# A minibinder against 3-methyl-2-oxobutanoate hydroxymethyltransferase

A phenylalanine in a loop, with acidic residues close by, marks this site on 3-methyl-2-oxobutanoate hydroxymethyltransferase from Pseudomonadota. Its partner is a helical minibinder of 93 residues. All structures and binding effects described here are computed, and none is measured.

Target sequence: MKNIYTYGGQPARRNLTIDCLRRNKVAGVKMTQVSAINGDEARACEEMGIDMITISDLDYDAVRAGAPHTFITSSQTMCQYFEPQECLTAAMKAAEKGADAIFTPRGMGIVELIANEGLAVQGHVGLVPRKSTLTGGLKTFGKTAEEAMKLLDWMRRYEDAGAAAVEVECVAVEALQAINHKTSLLTHSIGAGSGGDIIFSFMEDICGDVENPPRHAKAWGDVRSIRKQLTAERDKSLTGFRTDVQSGAFPDAEHTVGMLPGEQEKLHEALAKWQPLHQ

Starting binder: GEPLSDEERDALRFQARYLASWLFAGQDGSLRRDFIDALAAVGVGDDDKGIEILEAVRRRAPLSEKRKREFLRAIGRRVSSPRARAVLRVMLR

Folding the sequences together gives this model.
């Protein structure tokens, strides 16, 4: 555990800092990152020893509440921030709340703007959803030596802009393996093989909570099946309750408390004489 | 309809996660999972199932007019399949 002060000036404890991540890169120690969307998922990440969480900046508060000590990358919401000032303001607000790094999908001007405030910035290379028109659609990048060298050139540009990290998405495995040793950037691999420093996956993929996960995803559980069973059992329970109330089958004598012997007759007699005080 | 290629399916499934993360930030996780499943259905050629799921998602979490414009831009820039884009436009209704 490391003692830090957040950008907002609050003391905090963290499992990892950027310095820790860089030492692990040099040592060849692979790290884990999970996209967690709420406090319960975040708590599970922290308790199970997941190294890092990444989330939309809109979900930061809930995720931090569940994972008070875990390194969190706050992602700028796609298509939410356009002007440079909007991007910077969102980054500064996330940092003030205690985000450990800021992910931006934007270009080098935005990265530099955020990094100049002393914030750790993560860029995005490879198959970049926002840039798919420029790359000829959603294709695996870095399949050729020329593409791999272009990827390394983009990483160098991120370094020059002051970025600490990049997410490497859907890049040929040999390309990332070869170029990762030529950059000081922390590399978050998703769909790019084991050559990166940090292996990133979505919670719903890890847990088997969706159908037909991407090729690069693996499930270690079957939460989808358990969730379906939970829903079916809840539906059955509510239906039984509603049906038995409507028919008069519930509440029955077993689920009621009766009056003492003779008191029901006394009550009927008292009610027959009763008049409201304001009549 | 006909399944998308393996590469197109992987790309669409991956995009579904990023789109869902944006659309349903701060909301119930079932909306995110359903949205992802709808695009998985398109990937295997079951566009009618995808539409059915997205209609239910839209009713539970309707987009504001500002968010509709942002979503239309996002799908135009990120989703290359015309069929997938047509199904996703259900969210604009």
């Amino acid at each position: 555990m490391k003692n830090i002060y957040t950008y907002g000036g609050q003391p905090a404890r963290r499992n990892l800092t950027i310095d820790c991540l860089r030492r692990n890169k040099v040592a060849g120690v692979k790290m884990t990152q999970v996209s967690a969307i709420n406090g319960d998922e975040a708590r599970a990440c922290e308790e199970m020893g997941i190294d890092m969480i990444t989330i939309s900046d809109l979900d930061y508060d809930a995720v931090r509440a569940g994972a008070p000590h875990t390194f969190i990358t706050s992602s700028q919401t796609m298509c939410q921030y356009f002007e440079p000032q909007e991007c910077l303001t969102a980054a500064m607000k996330a940092a003030e709340k205690g985000a450990d790094a800021i992910f931006t999908p934007r270009g080098m001007g935005i990265v530099e703007l955020i990094a100049n405030e002393g914030l750790a910035v993560q860029g995005h290379v490879g198959l970049v959803p926002r840039k798919s028109t420029l790359t000829g659609g959603l294709k695996t990048f870095g399949k050729t030596a020329e593409e791999a060298m272009k990827l390394l050139d983009w990483m160098r540009r991120y370094e020059d802009a002051g970025a600490a990290a990049v997410e490497v998405e859907c890049v040929a495995v040999e390309a990332l393996q070869a170029i990762n040793h030529k950059t000081s950037l922390l590399t978050h691999s998703i769909g790019a093989g084991s050559g990166g420093d940090i292996i990133f996956s979505f919670m719903e993929d890890i847990c088997g909570d969706v159908e037909n996960p991407p090729r690069h995803a693996k499930a270690w559980g079957d939460v989808r099946s358990i969730r379906k069973q939970l829903t079916a059992e809840r539906d059955k329970s509510l239906t039984g309750f509603r049906t038995d109330v409507q028919s008069g089958a519930f509440p029955d004598a077993e689920h009621t408390v009766g009056m003492l012997p003779g008191e029901q007759e006394k009550l009927h007699e008292a009610l027959a004489k009763w008049q409201p005080l304001h009549q | 309809g006909e399944p998308l290629s393996d590469e197109e399916r992987d790309a669409l499934r991956f995009q579904a996660r990023y789109l869902a993360s944006w659309l349903f930030a701060g909301q119930d996780g079932s909306l995110r999972r359903d949205f992802i499943d709808a695009l998985a259905a398109v990937g295997v050629g079951d566009d009618d199932k995808g539409i059915e799921i997205l209609e239910a998602v839209r009713r539970r979490a309707p987009l504001s007019e500002k968010r509709k414009r942002e979503f239309l831009r996002a799908i135009g820039r990120r989703v290359s399949s015309p069929r997938a884009r047509a199904v996703l436009r259900v969210m604009l209704r």

Each round mutates the best design so far, and mutations are carried forward only where stated.

## Round 1: Q15I/D37W

Binder Gln15, in helix 1, rests on target Pro129. Binder Asp37, in helix 2, pairs with target Arg224 and hydrogen-bonds to the Glu211 backbone. Q15I/D37W yields a binder predicted to grip less firmly than the starting design. No reliable bound arrangement emerges. Losing the aspartate's polar links may matter, but neither mutation is tested alone.

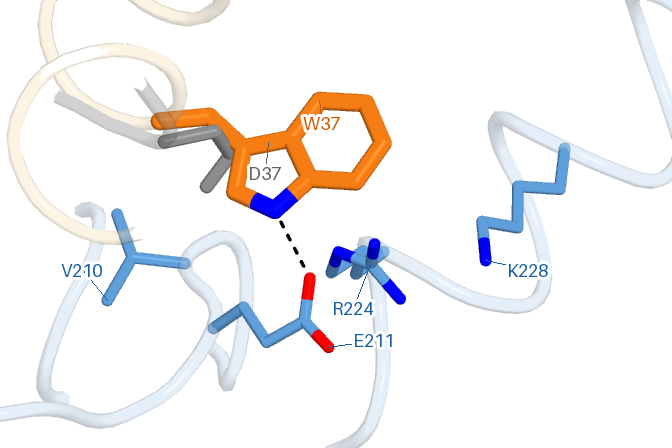
D37W, with the old side chain gray, the new one orange, and target Val210, Glu211, Arg224 and Lys228 blue. Here and below, any dashes link polar atoms that lie close in one sampled model; a bond that most other predictions lack is treated as absent in the text.

## Round 2: F14H/I36M

Binder Phe14 lies against target Glu169, Ile190 and His216, and binder Ile36 against target Glu204 and Val210. In the model, F14H/I36M appears neutral. The binder shifts, its His14 meets target Pro129, and its Met36 only grazes the former partners. Contacts gained elsewhere may offset those lost.

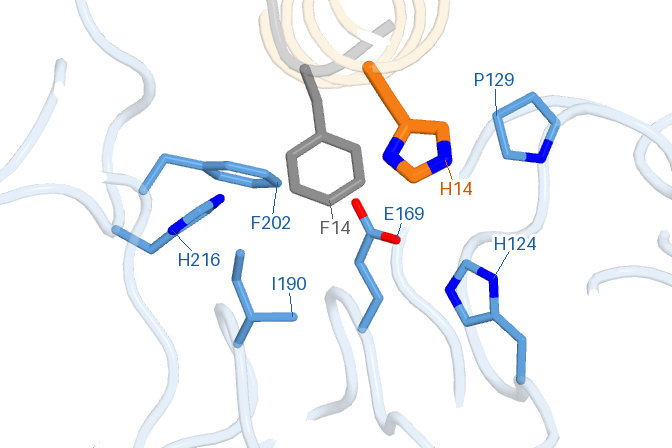
F14H among target Pro129, Glu169, Ile190 and His216.

## Round 3: Y18E

Binder Tyr18, in helix 1, hydrogen-bonds to target Glu167 and touches Glu169 and the loop phenylalanine, Phe202. Y18E leaves the predicted hold tighter and is carried forward. Glu18 contacts target Thr77 and forms a salt bridge with Arg130 as the binder repositions. A smaller, flexible side chain may let the helix settle better than an aromatic ring does.

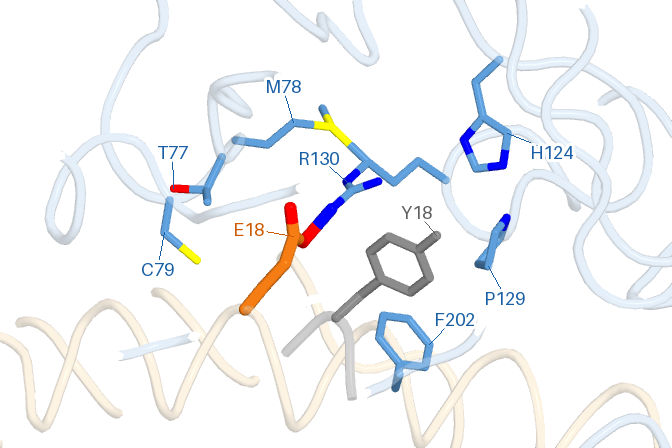
Y18E near target Thr77, Met78, Arg130 and Phe202.

## Round 4: D10H/G29V

Binder Asp10 touches target Cys170 and hydrogen-bonds to His216, but sits near the like charge of Glu169. Binder Gly29, in helix 2, hardly reaches target Ile37. D10H/G29V is predicted to help binding, and both mutations are kept.

His10 hydrogen-bonds to target Glu169 and His216 and nestles against Leu127 and Cys170, while binder Val29 meets target Ile37. Relief of charge repulsion and added hydrophobic contact are both plausible causes, and their shares cannot be separated.

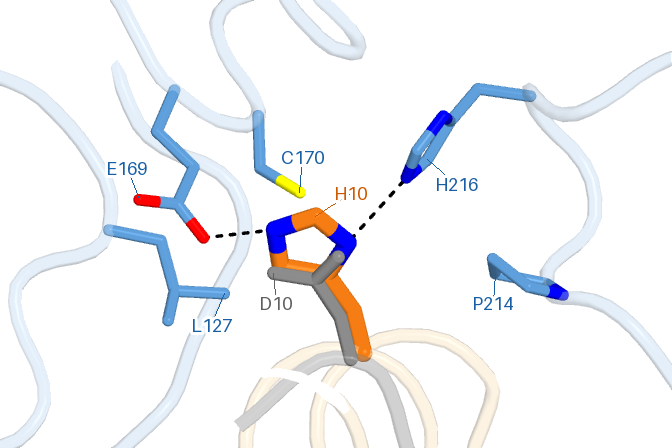
D10H beside target Leu127, Glu169, Cys170 and His216.

## Round 5: E7Q/R32A

Binder Glu7 lies along target Leu127, Leu138 and Lys139 and hydrogen-bonds to Thr140. Binder Arg32 touches target Ile37 and pairs with Asp59. Computed binding of the E7Q/R32A variant is far weaker than that of the best design so far. The binder cannot be placed with confidence, so any blame on the two lost charges is tentative.

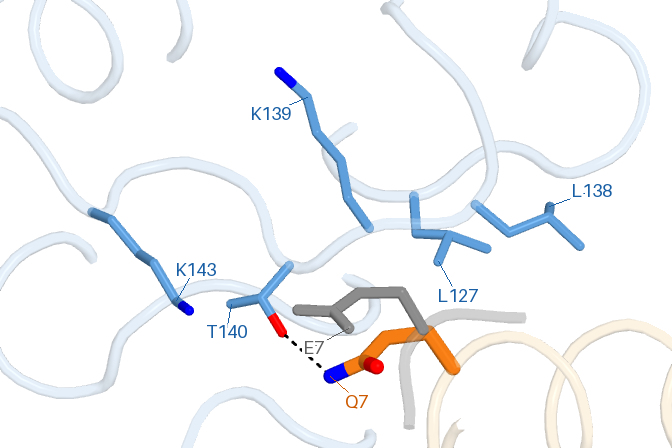
E7Q with target Leu127, Leu138, Lys139 and Thr140.

## Round 6: H10W/S30Y

Binder His10 links target Glu169 and His216, while binder Ser30 just brushes target Arg227. With H10W/S30Y, affinity is expected to fall sharply. Trp10 keeps the hydrogen bond to target Glu169 and reaches Ile190 and Phe202, but loses the bond to His216. Binder Tyr30 leans on target Arg227 and Leu230, and binder Asp34 loses its salt bridge to target Lys228. Either large ring may disturb the surrounding polar fit.

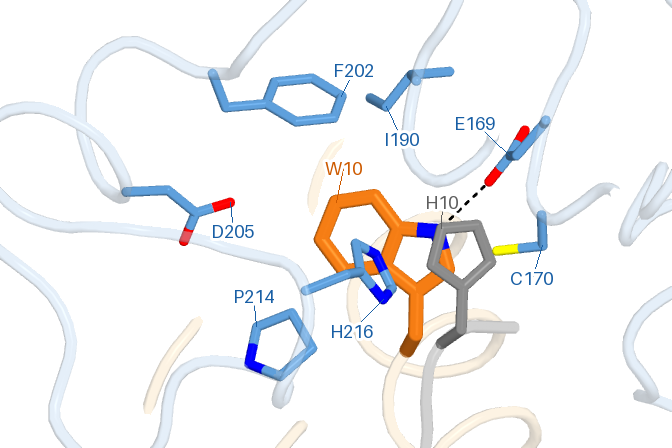
H10W among target Glu169, Ile190, Phe202 and His216.

## Round 7: R13Y

Binder Arg13, in helix 1, forms salt bridges with target Glu204 and Asp205. R13Y yields a binder modelled to grip about as firmly as the best design so far. Tyr13 lies against target Val210, Pro213 and Pro214, suggesting an even trade of charge pairing for nonpolar contact.

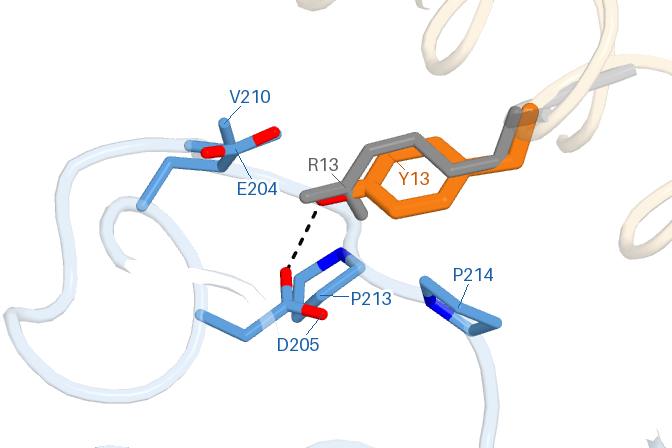
R13Y near target Glu204, Asp205, Val210 and Pro214.

## Round 8: A40M

Binder Ala40, in helix 2, makes only glancing contact with target Glu211 and Asn212. A40M appears to boost predicted binding and is carried forward. Met40 touches the same residues just as lightly, so the contacts do not explain the gain.

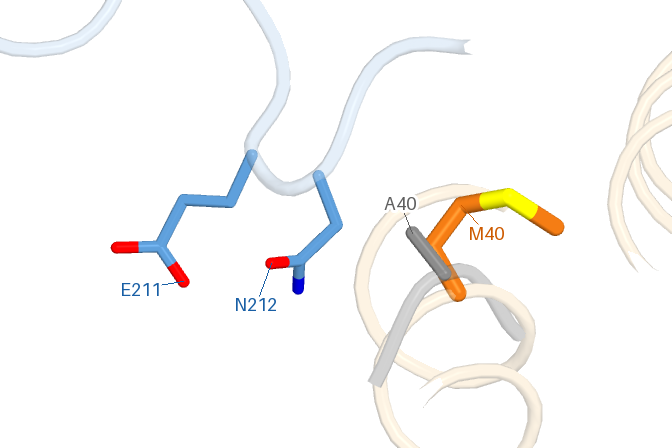
A40M beside target Glu211 and Asn212.

## Round 9: Q15N

Binder Gln15 now only skims target Pro129. Q15N leaves the computed hold about as it was. Asn15 grazes target Met78 instead, so both amides seem peripheral. Binder Glu7 and His10 lose hydrogen bonds to target Thr140 and His216, respectively, without evident cost.

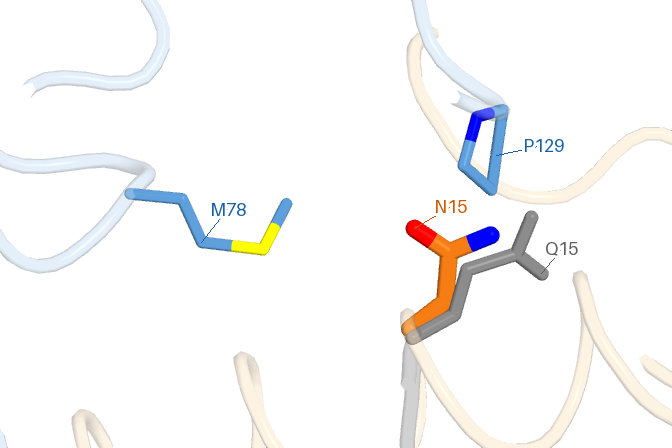
Q15N with target Met78 and Pro129.

## Round 10: E7Q/D37Y

Binder Glu7 still lies along target Leu127, Leu138, Lys139 and Thr140. Binder Asp37 engages target Val210, the Glu211 backbone and Arg224. E7Q/D37Y is predicted to hinder binding severely.

Gln7 keeps target Lys139 and Thr140 but loses both leucines. Tyr37 hydrogen-bonds to target Glu211 and Arg224 but cannot form a salt bridge. Both mutations remove a negative charge near basic target residues, a possible cause. E7Q also features in the large loss of round 5, but is not isolated in either.

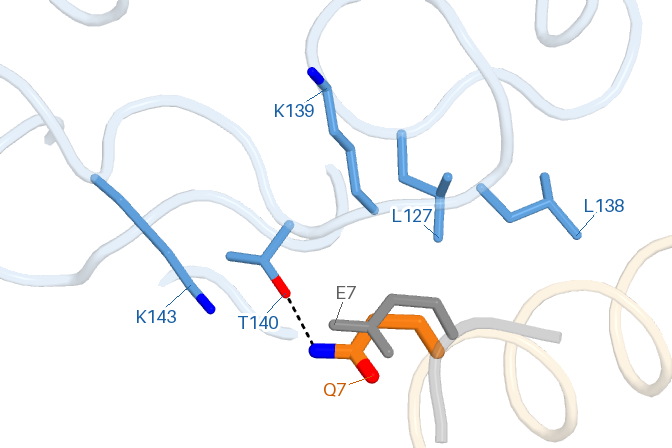
E7Q near target Leu127, Leu138, Lys139, Thr140 and Lys143.

## Round 11: R33Y

Binder Arg33, in helix 2, forms salt bridges with target Glu41, Glu204 and Asp209. Modelled binding of the R33Y variant is weaker than that of the best design so far. Tyr33 hydrogen-bonds to target Glu41 and contacts Ile37, Glu204, Asp209 and Val210. A neutral ring probably cannot replace a positive charge within this acidic cluster.

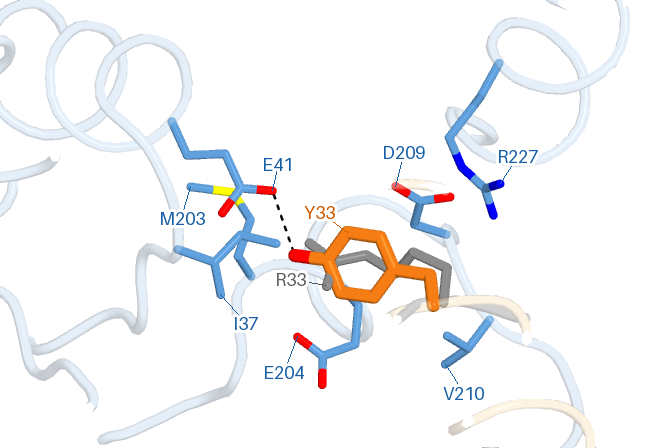
R33Y among target Ile37, Glu41, Glu204 and Asp209.

## Round 12: E18W/V29I

Binder Glu18 now rests on target Met78, and binder Val29 on target Ile37. With E18W/V29I, affinity is expected to decrease. Trp18 spreads over target Thr77, Met78 and Cys79, while Ile29 reaches target Glu41 as well as Ile37. The added bulk at either position may fit poorly despite the broader contact.

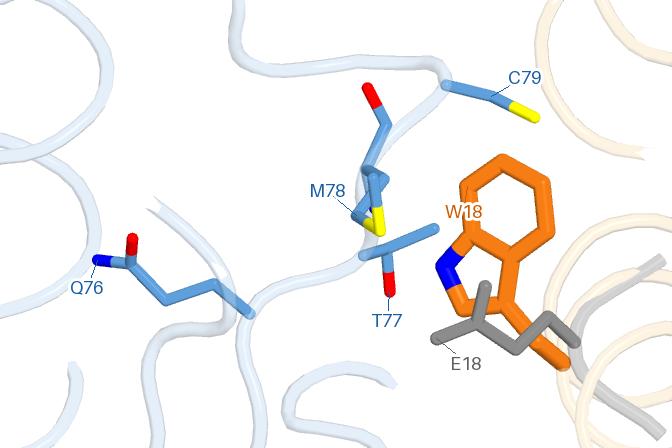
E18W beside target Thr77, Met78 and Cys79.

## Round 13: R13Y/R32H

Binder Arg13 pairs with target Glu204 and Asp205, while binder Arg32 pairs with target Asp59 and touches Ile37. R13Y/R32H yields a binder predicted to grip more firmly, and both mutations are kept.

Tyr13 lies against target Phe202, Val210 and Pro214 and hydrogen-bonds to Asp205. His32 retains target Ile37 without the salt bridge. Because R13Y alone is neutral in round 7, the gain may reflect His32 or a better seating of the tyrosine in a binder that now also carries Met40.

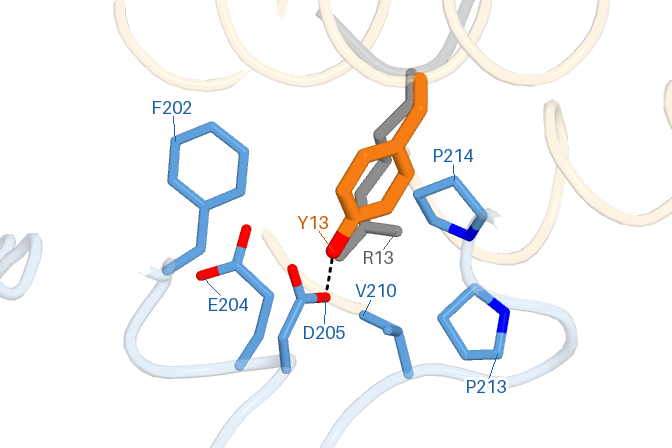
R13Y among target Phe202, Asp205, Val210 and Pro214.

## Round 14: V44T

Binder Val44, in helix 2, contacts target Asn212. By computation, V44T appears neutral. Thr44 keeps that contact, probably because the two branched side chains are so alike in shape.

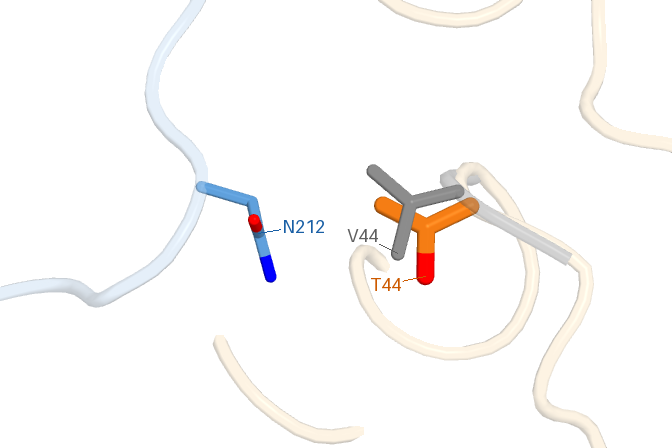
V44T beside target Asn212.

## Round 15: D34N

Binder Asp34, in helix 2, forms salt bridges with target Arg227 and Lys228. D34N leaves the predicted hold essentially unchanged. Asn34 finds no lasting partner, which suggests that those bridges do little more than repay the cost of shedding water.

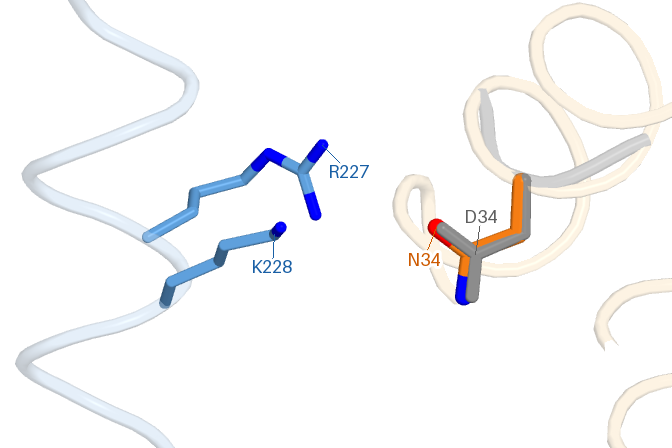
D34N near target Arg227 and Lys228.

## What the target wants from a binder

The best design overall comes from round 13. It carries D10H/R13Y/Y18E/G29V/R32H/A40M and is predicted to bind far better than the start, with a confidently modelled interface.

Final binder: GEPLSDEERHALYFQARELASWLFAGQDVSLHRDFIDALMAVGVGDDDKGIEILEAVRRRAPLSEKRKREFLRAIGRRVSSPRARAVLRVMLR

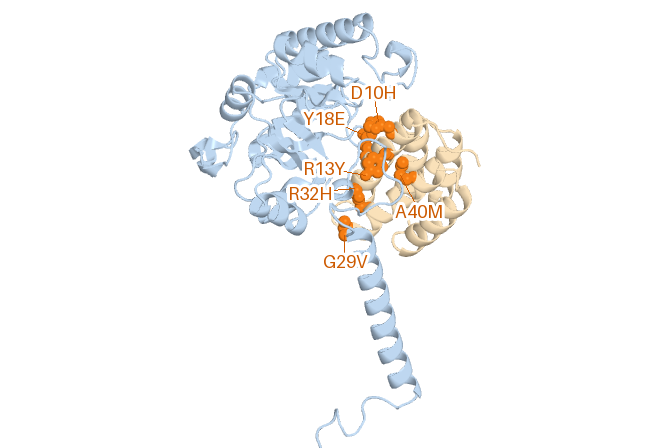
The final complex, with the target pale blue, the binder pale orange and side chains that differ from the start as orange spheres.

On binder helix 1, the predictions favor glutamate at position 7 beside target Lys139, histidine at 10 between target Glu169 and His216, and glutamate rather than an aromatic ring at 18. Aromatic side chains at 13 and 14 contact target Phe202, although both positions show some tolerance.

On helix 2, they favor arginine at 33 for the target's acidic cluster and aspartate at 37 for target Arg224. Valine at 29 and histidine at 32 cover target Ile37, and methionine is preferred at 40 for reasons that remain unclear. Binder positions 15, 34 and 44 accept conservative changes.

The predictions argue against losing the charge at 33. Less directly, since the evidence comes from paired mutations, they also argue against neutralizing 7, placing tryptophan at 10 or 18, or putting an aromatic ring at 37.